Student: Which surface of the target, a HIRAN domain-containing protein from Sporomusaceae, does this nanobody cover?

The target sequence is: MLKSIAMTLSNSLVKHGLPRPQALKRAWAMAKQGQFNAKAVGVTFGLRQTALMRLKKYSKEVITILLVHEPNQYDKNAVAVKVSVNRGRAFTIGYLPKLTASLWGRLVDKQKAAAKIVKITGGNGKNLGINFKLQLVA

The starting nanobody is: EVQLVESGGGLVQAGGSLGLSCSASGLTFRIYEMGWYRQAPGKQREFVARIYIFGDADYADTVKGRFTISRDNAKNTVYLQMNSLKPEDTAVYYCSSLTVSGRFYWGQGTLVTVSS

The predicted pose of the binder on its target:
């Protein structure tokens, strides 16, 4: 599990311009920490911007992030990012990026993944987004 | 089916301490997050504390430093240790859980009364 996560992270880092030695070192450090910074994608679709504006009004402590593996014909690893306020009905705010989902889809299925909100980003003429940490469950 | 059972409620004098527990039964899923909420008469239910499966916890500002949430994953049980209790802590305390499948569950509640 940890080795597989580290190797996939390393390959992603190389794709984004890091030389292989630095990519490996960083990927192993991230995997050992068990926590990863992440952002939801697809946050401008439908009513999601309106939902994010409403979320900004709440304290982070009452916001829960749920990861739901939603395989489909286009991405068998797709992971929906859902949010709930005060244990209310969860709604989809976006998805994990495709490369992130390729790692974390299996982890979600195996009950090895969790998420914790960091902040709602954007505003002042910029699209809103949501930052969170992905956490490995031992 | 999942059932949450709170215990430990009762009457306590201001400045005292009380421990609540909440046991989950009937689970075929791991509990991702557990929490405590409370509702005083005539008021809306409010967040008190939550704990993630990893042990990370969040607290309402009104209870920080006085209340401690913890969990025993082997027993599917969450605890709320309440110290330095005040009359304004009087409420029905509800346990809530979120499973990894995305479902929320609520207990029946346990009454905590803090006398002055």
């Amino acid at each position: 599990m940890l080795k597989s996560i580290a190797m996939t992270l390393s390959n992603s880092l190389v794709k984004h311009g890091l030389p292989r030695p630095q990519a490996l070192k960083r990927a192993w450090a991230m995997a050992k920490q068990g926590q990863f910074n992440a952002k939801a994608v697809g946050v401008t679709f439908g009513l999601r911007q309106t939902a994010l504006m409403r979320l900004k009004k709440y304290s982070k402590e009452v916001i829960t992030i749920l990861l739901v593996h939603e395989p489909n014909q286009y991405d068998k690893n797709a992971v929906a990012v859902k949010v709930s306020v005060n244990r209310g009905r969860a709604f989809t705010i976006g998805y994990l990026p495709k490369l992130t989902a390729s790692l974390w889809g299996r982890l979600v299925d195996k009950q090895k993944a969790a998420a914790k909100i960091v902040k709602i980003t954007g505003g002042n003429g910029k699209n809103l987004g949501i930052n969170f940490k992905l956490q490995l469950v031992a | 089916e999942v059932q949450l059972v709170e215990s430990g409620g009762g009457l306590v004098q201001a400045g005292g301490s009380l421990g609540l527990s909440c046991s989950a039964s009937g689970l075929t899923f791991r509990i991702y997050e557990m929490g405590w909420y409370r509702q005083a008469p005539g008021k809306q239910r409010e967040f008190v504390a939550r704990i993630y499966i990893f042990g990370d916890a969040d607290y309402a500002d009104t209870v920080k430093g006085r209340f401690t949430i913890s969990r025993d994953n082997a027993k599917n049980t969450v605890y709320l240790q309440m110290n330095s209790l005040k009359p304004e802590d009087t409420a029905v305390y509800y346990c809530s859980s979120l499973t990894v499948s995305g479902r929320f569950y609520w207990g029946q509640g346990t009454l905590v009364t803090v006398s002055s």

Tutor: It covers several strands, the adjoining loops and a little helix, including target E61, L66, R87, Q111 to K116, Q135 and V137. Numbering runs sequentially along each chain, without an antibody scheme. All structures and binding outcomes here are model predictions, not measurements. Each trial alters the best nanobody so far, called the template.

Student: What does F to W at position 54, in CDR2, do?

Tutor: Predicted affinity is about level, so the template stays. The larger ring keeps target Q135 and trades A114 for K116. Small gains elsewhere may be offset by binder Y32 losing its contacts.

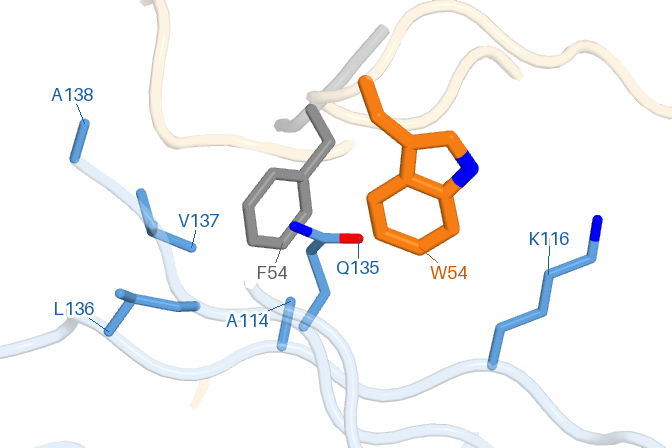
F to W at position 54 near target A114, K116 and Q135, with the old side chain gray, the new orange and target residues blue. The close-ups each come from a single predicted structure, whose polar contacts are dashed; the description keeps to bonds found in a majority of the models.

Student: And S to A at position 96, in CDR3?

Tutor: It underperforms in silico and is dropped. Alanine lacks the hydroxyl that hydrogen-bonds to target R87, a plausible cause, though the variant has no reliable pose to inspect.

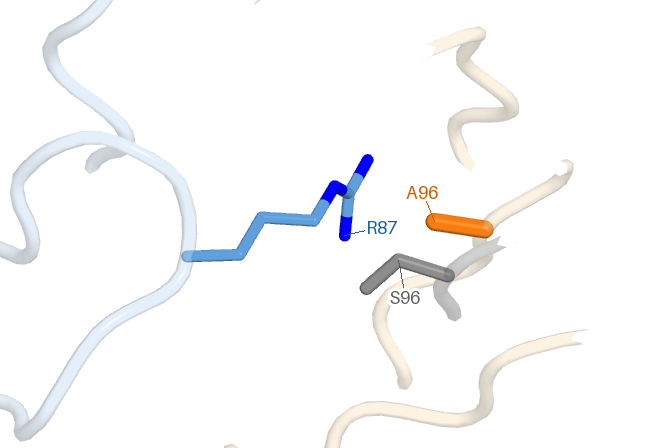
S to A at position 96 beside target R87.

Student: What about G to N at position 102 with F to Q at position 104, both in CDR3?

Tutor: Predicted affinity decreases, and neither is kept. The glycine grazes target L66, while the phenylalanine rests against S84 and R87. Losing flexibility or the ring could matter, but the new placement is uncertain.

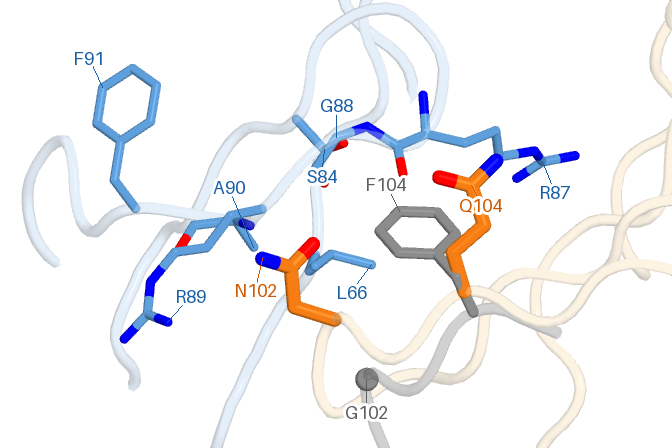
G to N at position 102 and F to Q at position 104, overlaid on the template's pose near target L66, S84 and R87.

Student: Suppose the only substitution is F to M at position 104?

Tutor: It roughly ties in silico, leaving the template in place. Methionine might replace some of the ring's nonpolar contact, but its pose is too doubtful to tell.

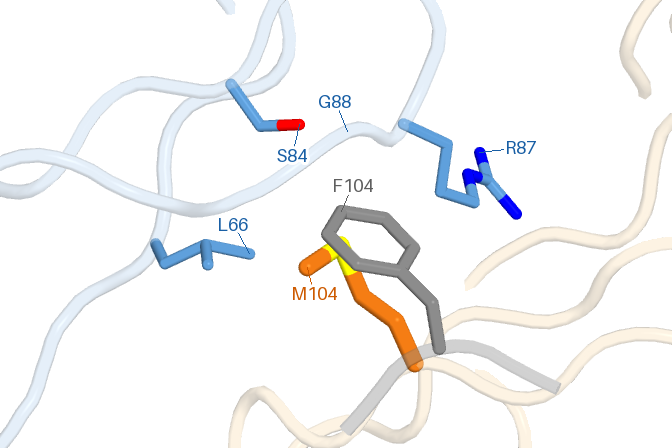
F to M at position 104 near target L66, S84 and R87.

Student: How about Y to W at position 32, in CDR1, with F to L at position 54?

Tutor: The pair is computed to be favorable and becomes the template. Tryptophan keeps target A114 and reaches Q135 and V137, though without tyrosine's hydrogen bond to the A115 backbone. Leucine only brushes Q135. The broad ring may fill space the phenylalanine vacates, but neither substitution earns credit alone.

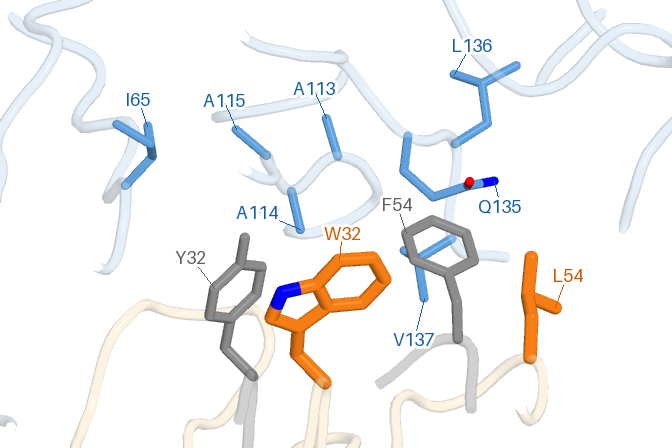
Y to W at position 32 and F to L at position 54 near target A114, Q135 and V137.

Student: What comes of Y to S at position 59, in CDR2, with F to Y at position 104?

Tutor: Predicted affinity decreases sharply, so both are discarded. Binder Y59 hardly meets target E61, whereas F104 lies against T64, L66, S84 and R87. An added hydroxyl might fit poorly there, but no dependable pose emerges and either substitution could be responsible.

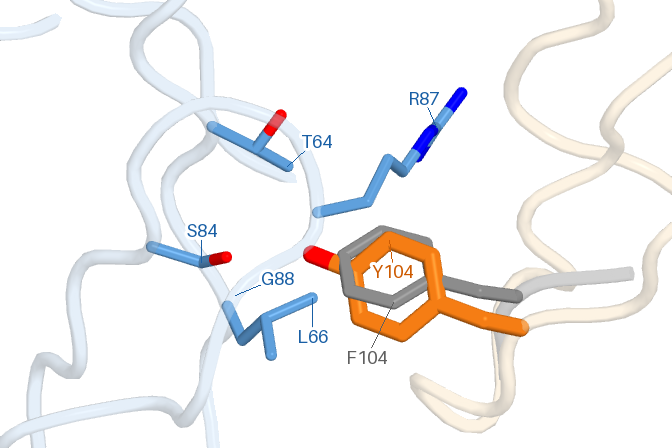
F to Y at position 104 near target T64, L66, S84 and R87.

Student: And F to Y at position 29, in CDR1, with F to L at position 104?

Tutor: This is computed to be strongly unfavorable, and the template stands. It alters the ring against target Q111 and removes the one against R87. With the binding arrangement unresolved, the two effects cannot be separated.

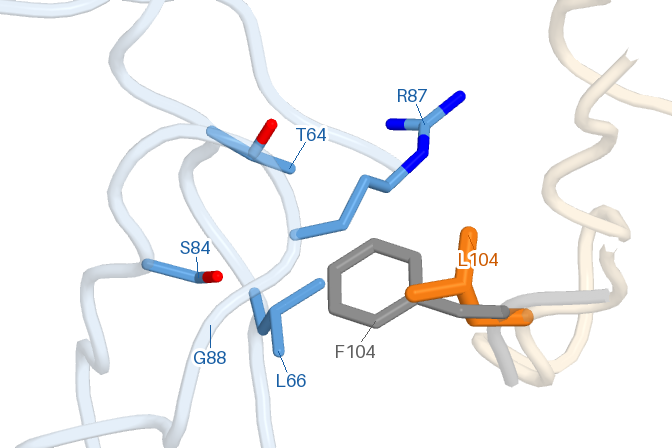
F to L at position 104, overlaid on the template's pose near target T64, L66, S84 and R87.

Student: What does R to K at position 50, in CDR2, do?

Tutor: Predicted affinity increases greatly, making this the template. Lysine preserves the hydrogen bond to the target's E61 backbone, and the close approach of like charges at target R87 disappears, probably easing repulsion. Binder W32 also gains packing and a backbone hydrogen bond at target A115.

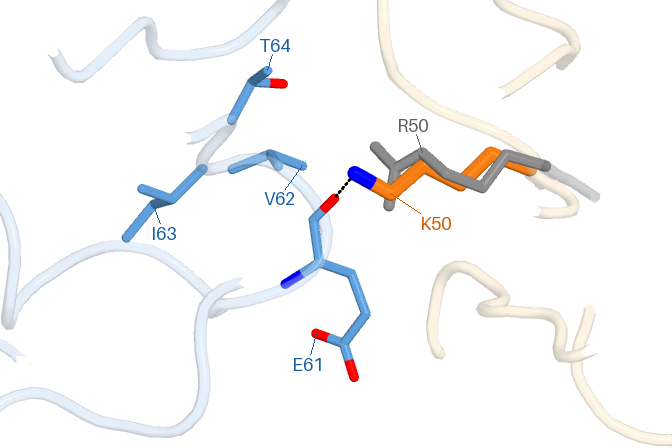
R to K at position 50 beside target E61 to T64.

Student: What about S to N at position 101, in CDR3?

Tutor: That is computed to be unfavorable and is not retained. Serine's backbone hydrogen-bonds to target Q111, while asparagine makes no lasting contact. Despite some new contacts, binder F29 leaves target Q111 and W32 leaves A115, suggesting the loops shift.

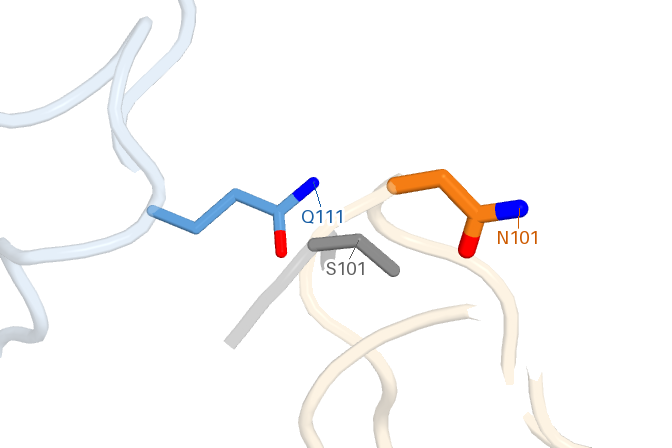
S to N at position 101 near target Q111.

Student: And V to I at position 100, also in CDR3?

Tutor: Predicted affinity is essentially unchanged, so valine stays. Isoleucine keeps target Q111 and V137 and exchanges K112 for A113 and A114, while binder W32 loses packing on target A115. The extra carbon seems merely to redistribute contact.

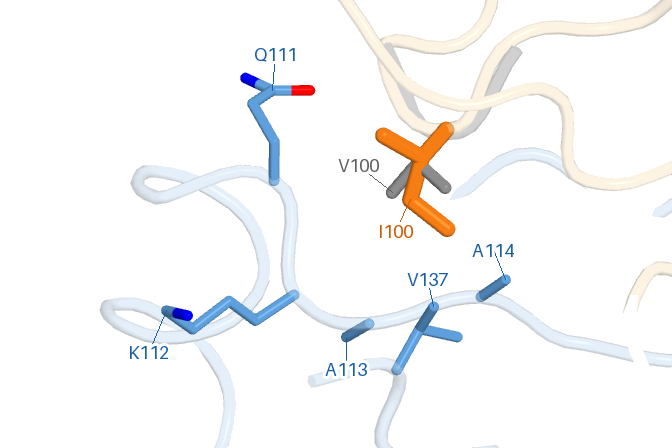
V to I at position 100 near target Q111 to A114 and V137.

Student: How do Y to F at position 52 and L to I at position 54, both in CDR2, fare?

Tutor: Together they outperform the template in silico and replace it. Phenylalanine still lies against target K116, whose long carbon stem suits a nonpolar ring. Isoleucine settles against Q135, which leucine only skims. Closer packing may help, though neither is tested alone.

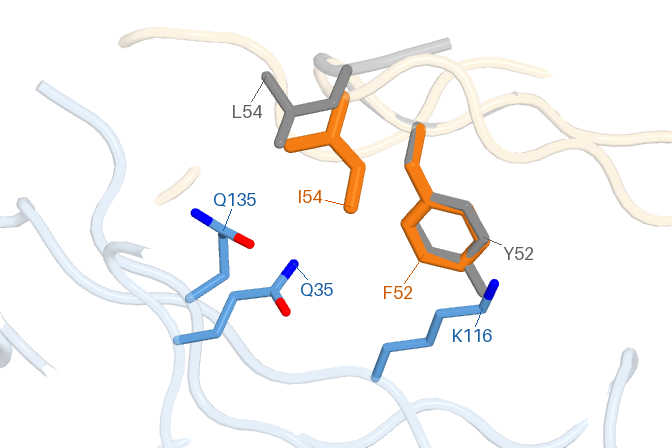
Y to F at position 52 and L to I at position 54 near target K116 and Q135.

Student: What about E to G at position 33, in CDR1, with F to Y at position 104?

Tutor: The variant underperforms badly in silico and is set aside. Glycine cannot form glutamate's salt bridge to target R87, and the ring beside that arginine changes too. Either could contribute, and the pose is uncertain.

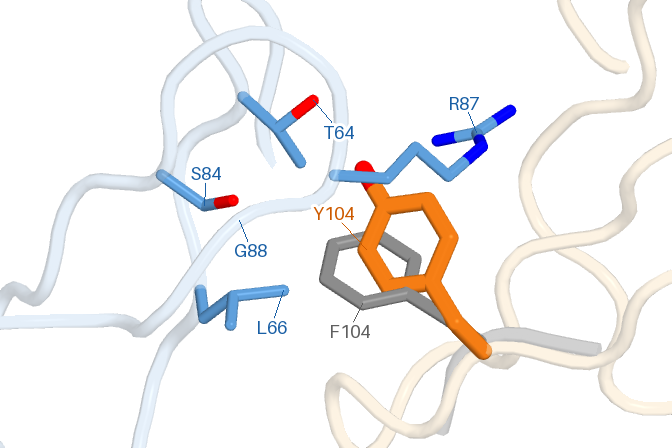
F to Y at position 104, overlaid on the template's pose near target T64, L66, S84 and R87.

Student: And F to I at position 29?

Tutor: Predicted affinity decreases steeply, so phenylalanine remains. Isoleucine still touches target Q111, but binder R30 loses target V137 and W32 loses packing on A115. The ring may support CDR1's shape, though these contacts hardly explain so large a drop.

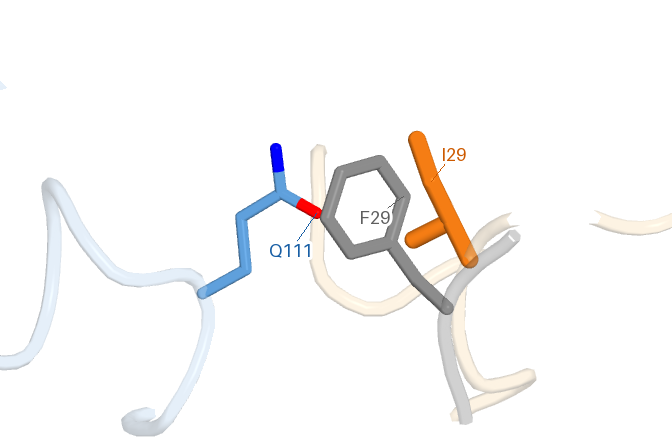
F to I at position 29 beside target Q111.

Student: What follows from S to E at position 97, in CDR3, with F to W at position 104?

Tutor: The combination is computed to be unfavorable and is not adopted. Glutamate, like serine, only grazes target R87, forming no salt bridge. Tryptophan keeps L66, S84 and R87 but loses T64. Binder F29, S96 and V100 also lose contacts, perhaps outweighing a new salt bridge from binder D58 to target K116.

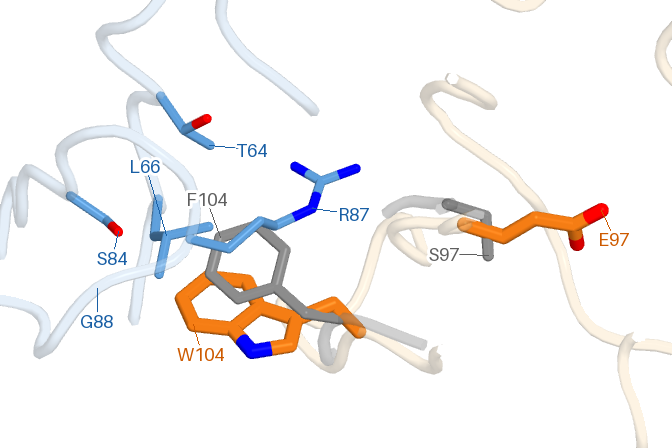
S to E at position 97 and F to W at position 104 near target T64, L66, S84 and R87.

Student: How about F to W at position 52?

Tutor: It underperforms by a wide margin in silico, and the template holds. Tryptophan still meets target K116, and only binder S96's packing against target R87 is lost. Excess bulk is possible, but the contacts leave the result unexplained.

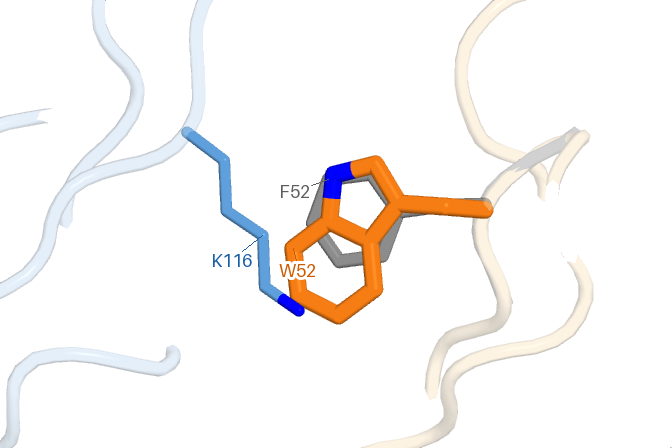
F to W at position 52 beside target K116.

Student: And F to R at position 52 with F to Y at position 104?

Tutor: Predicted affinity decreases heavily, and neither is carried forward. Arginine hydrogen-bonds to target Q135 and the A115 backbone but brings positive charge beside K116. Tyrosine hydrogen-bonds to target S84 but loses T64 and L66. The new bonds apparently do not repay repulsion, lost packing or both.

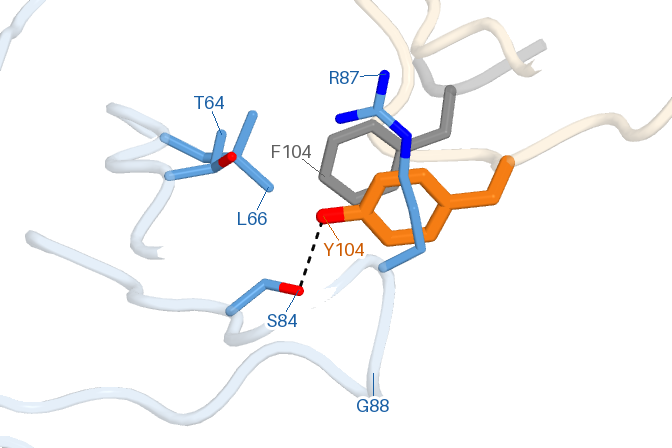
F to Y at position 104 near target T64, L66, S84 and R87.

Student: Which design is best overall?

Tutor: The template carrying W32, K50, F52 and I54, which far outperforms the start in silico and has a confidently predicted interface.

Its sequence is: EVQLVESGGGLVQAGGSLGLSCSASGLTFRIWEMGWYRQAPGKQREFVAKIFIIGDADYADTVKGRFTISRDNAKNTVYLQMNSLKPEDTAVYYCSSLTVSGRFYWGQGTLVTVSS

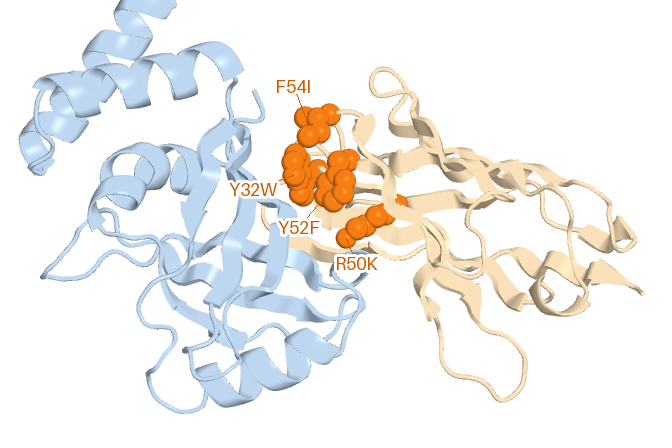
The final complex, with the target pale blue, the nanobody pale orange and side chains that differ from the start as orange spheres.

Student: So what does this target want from a binder?

Tutor: The predictions favor surrounding target R87 with the binder's acidic E33, the hydroxyl of S96, and aromatic Y37, F104 and W106. At binder position 50, they prefer lysine to arginine for bonding to the target's E61 backbone. Across the strands, they favor binder W32 against target A114, A115, Q135 and V137, paired with a smaller aliphatic side chain at 54, and F52 against target K116. Binder F29, V100 and S101 hold target Q111.

They disfavor isoleucine at 29, alanine at 96, asparagine at 101 and tryptophan at 52, and probably positive charge crowding target R87 or K116. Phenylalanine is the safest choice at 104, although every losing replacement there comes with a second substitution.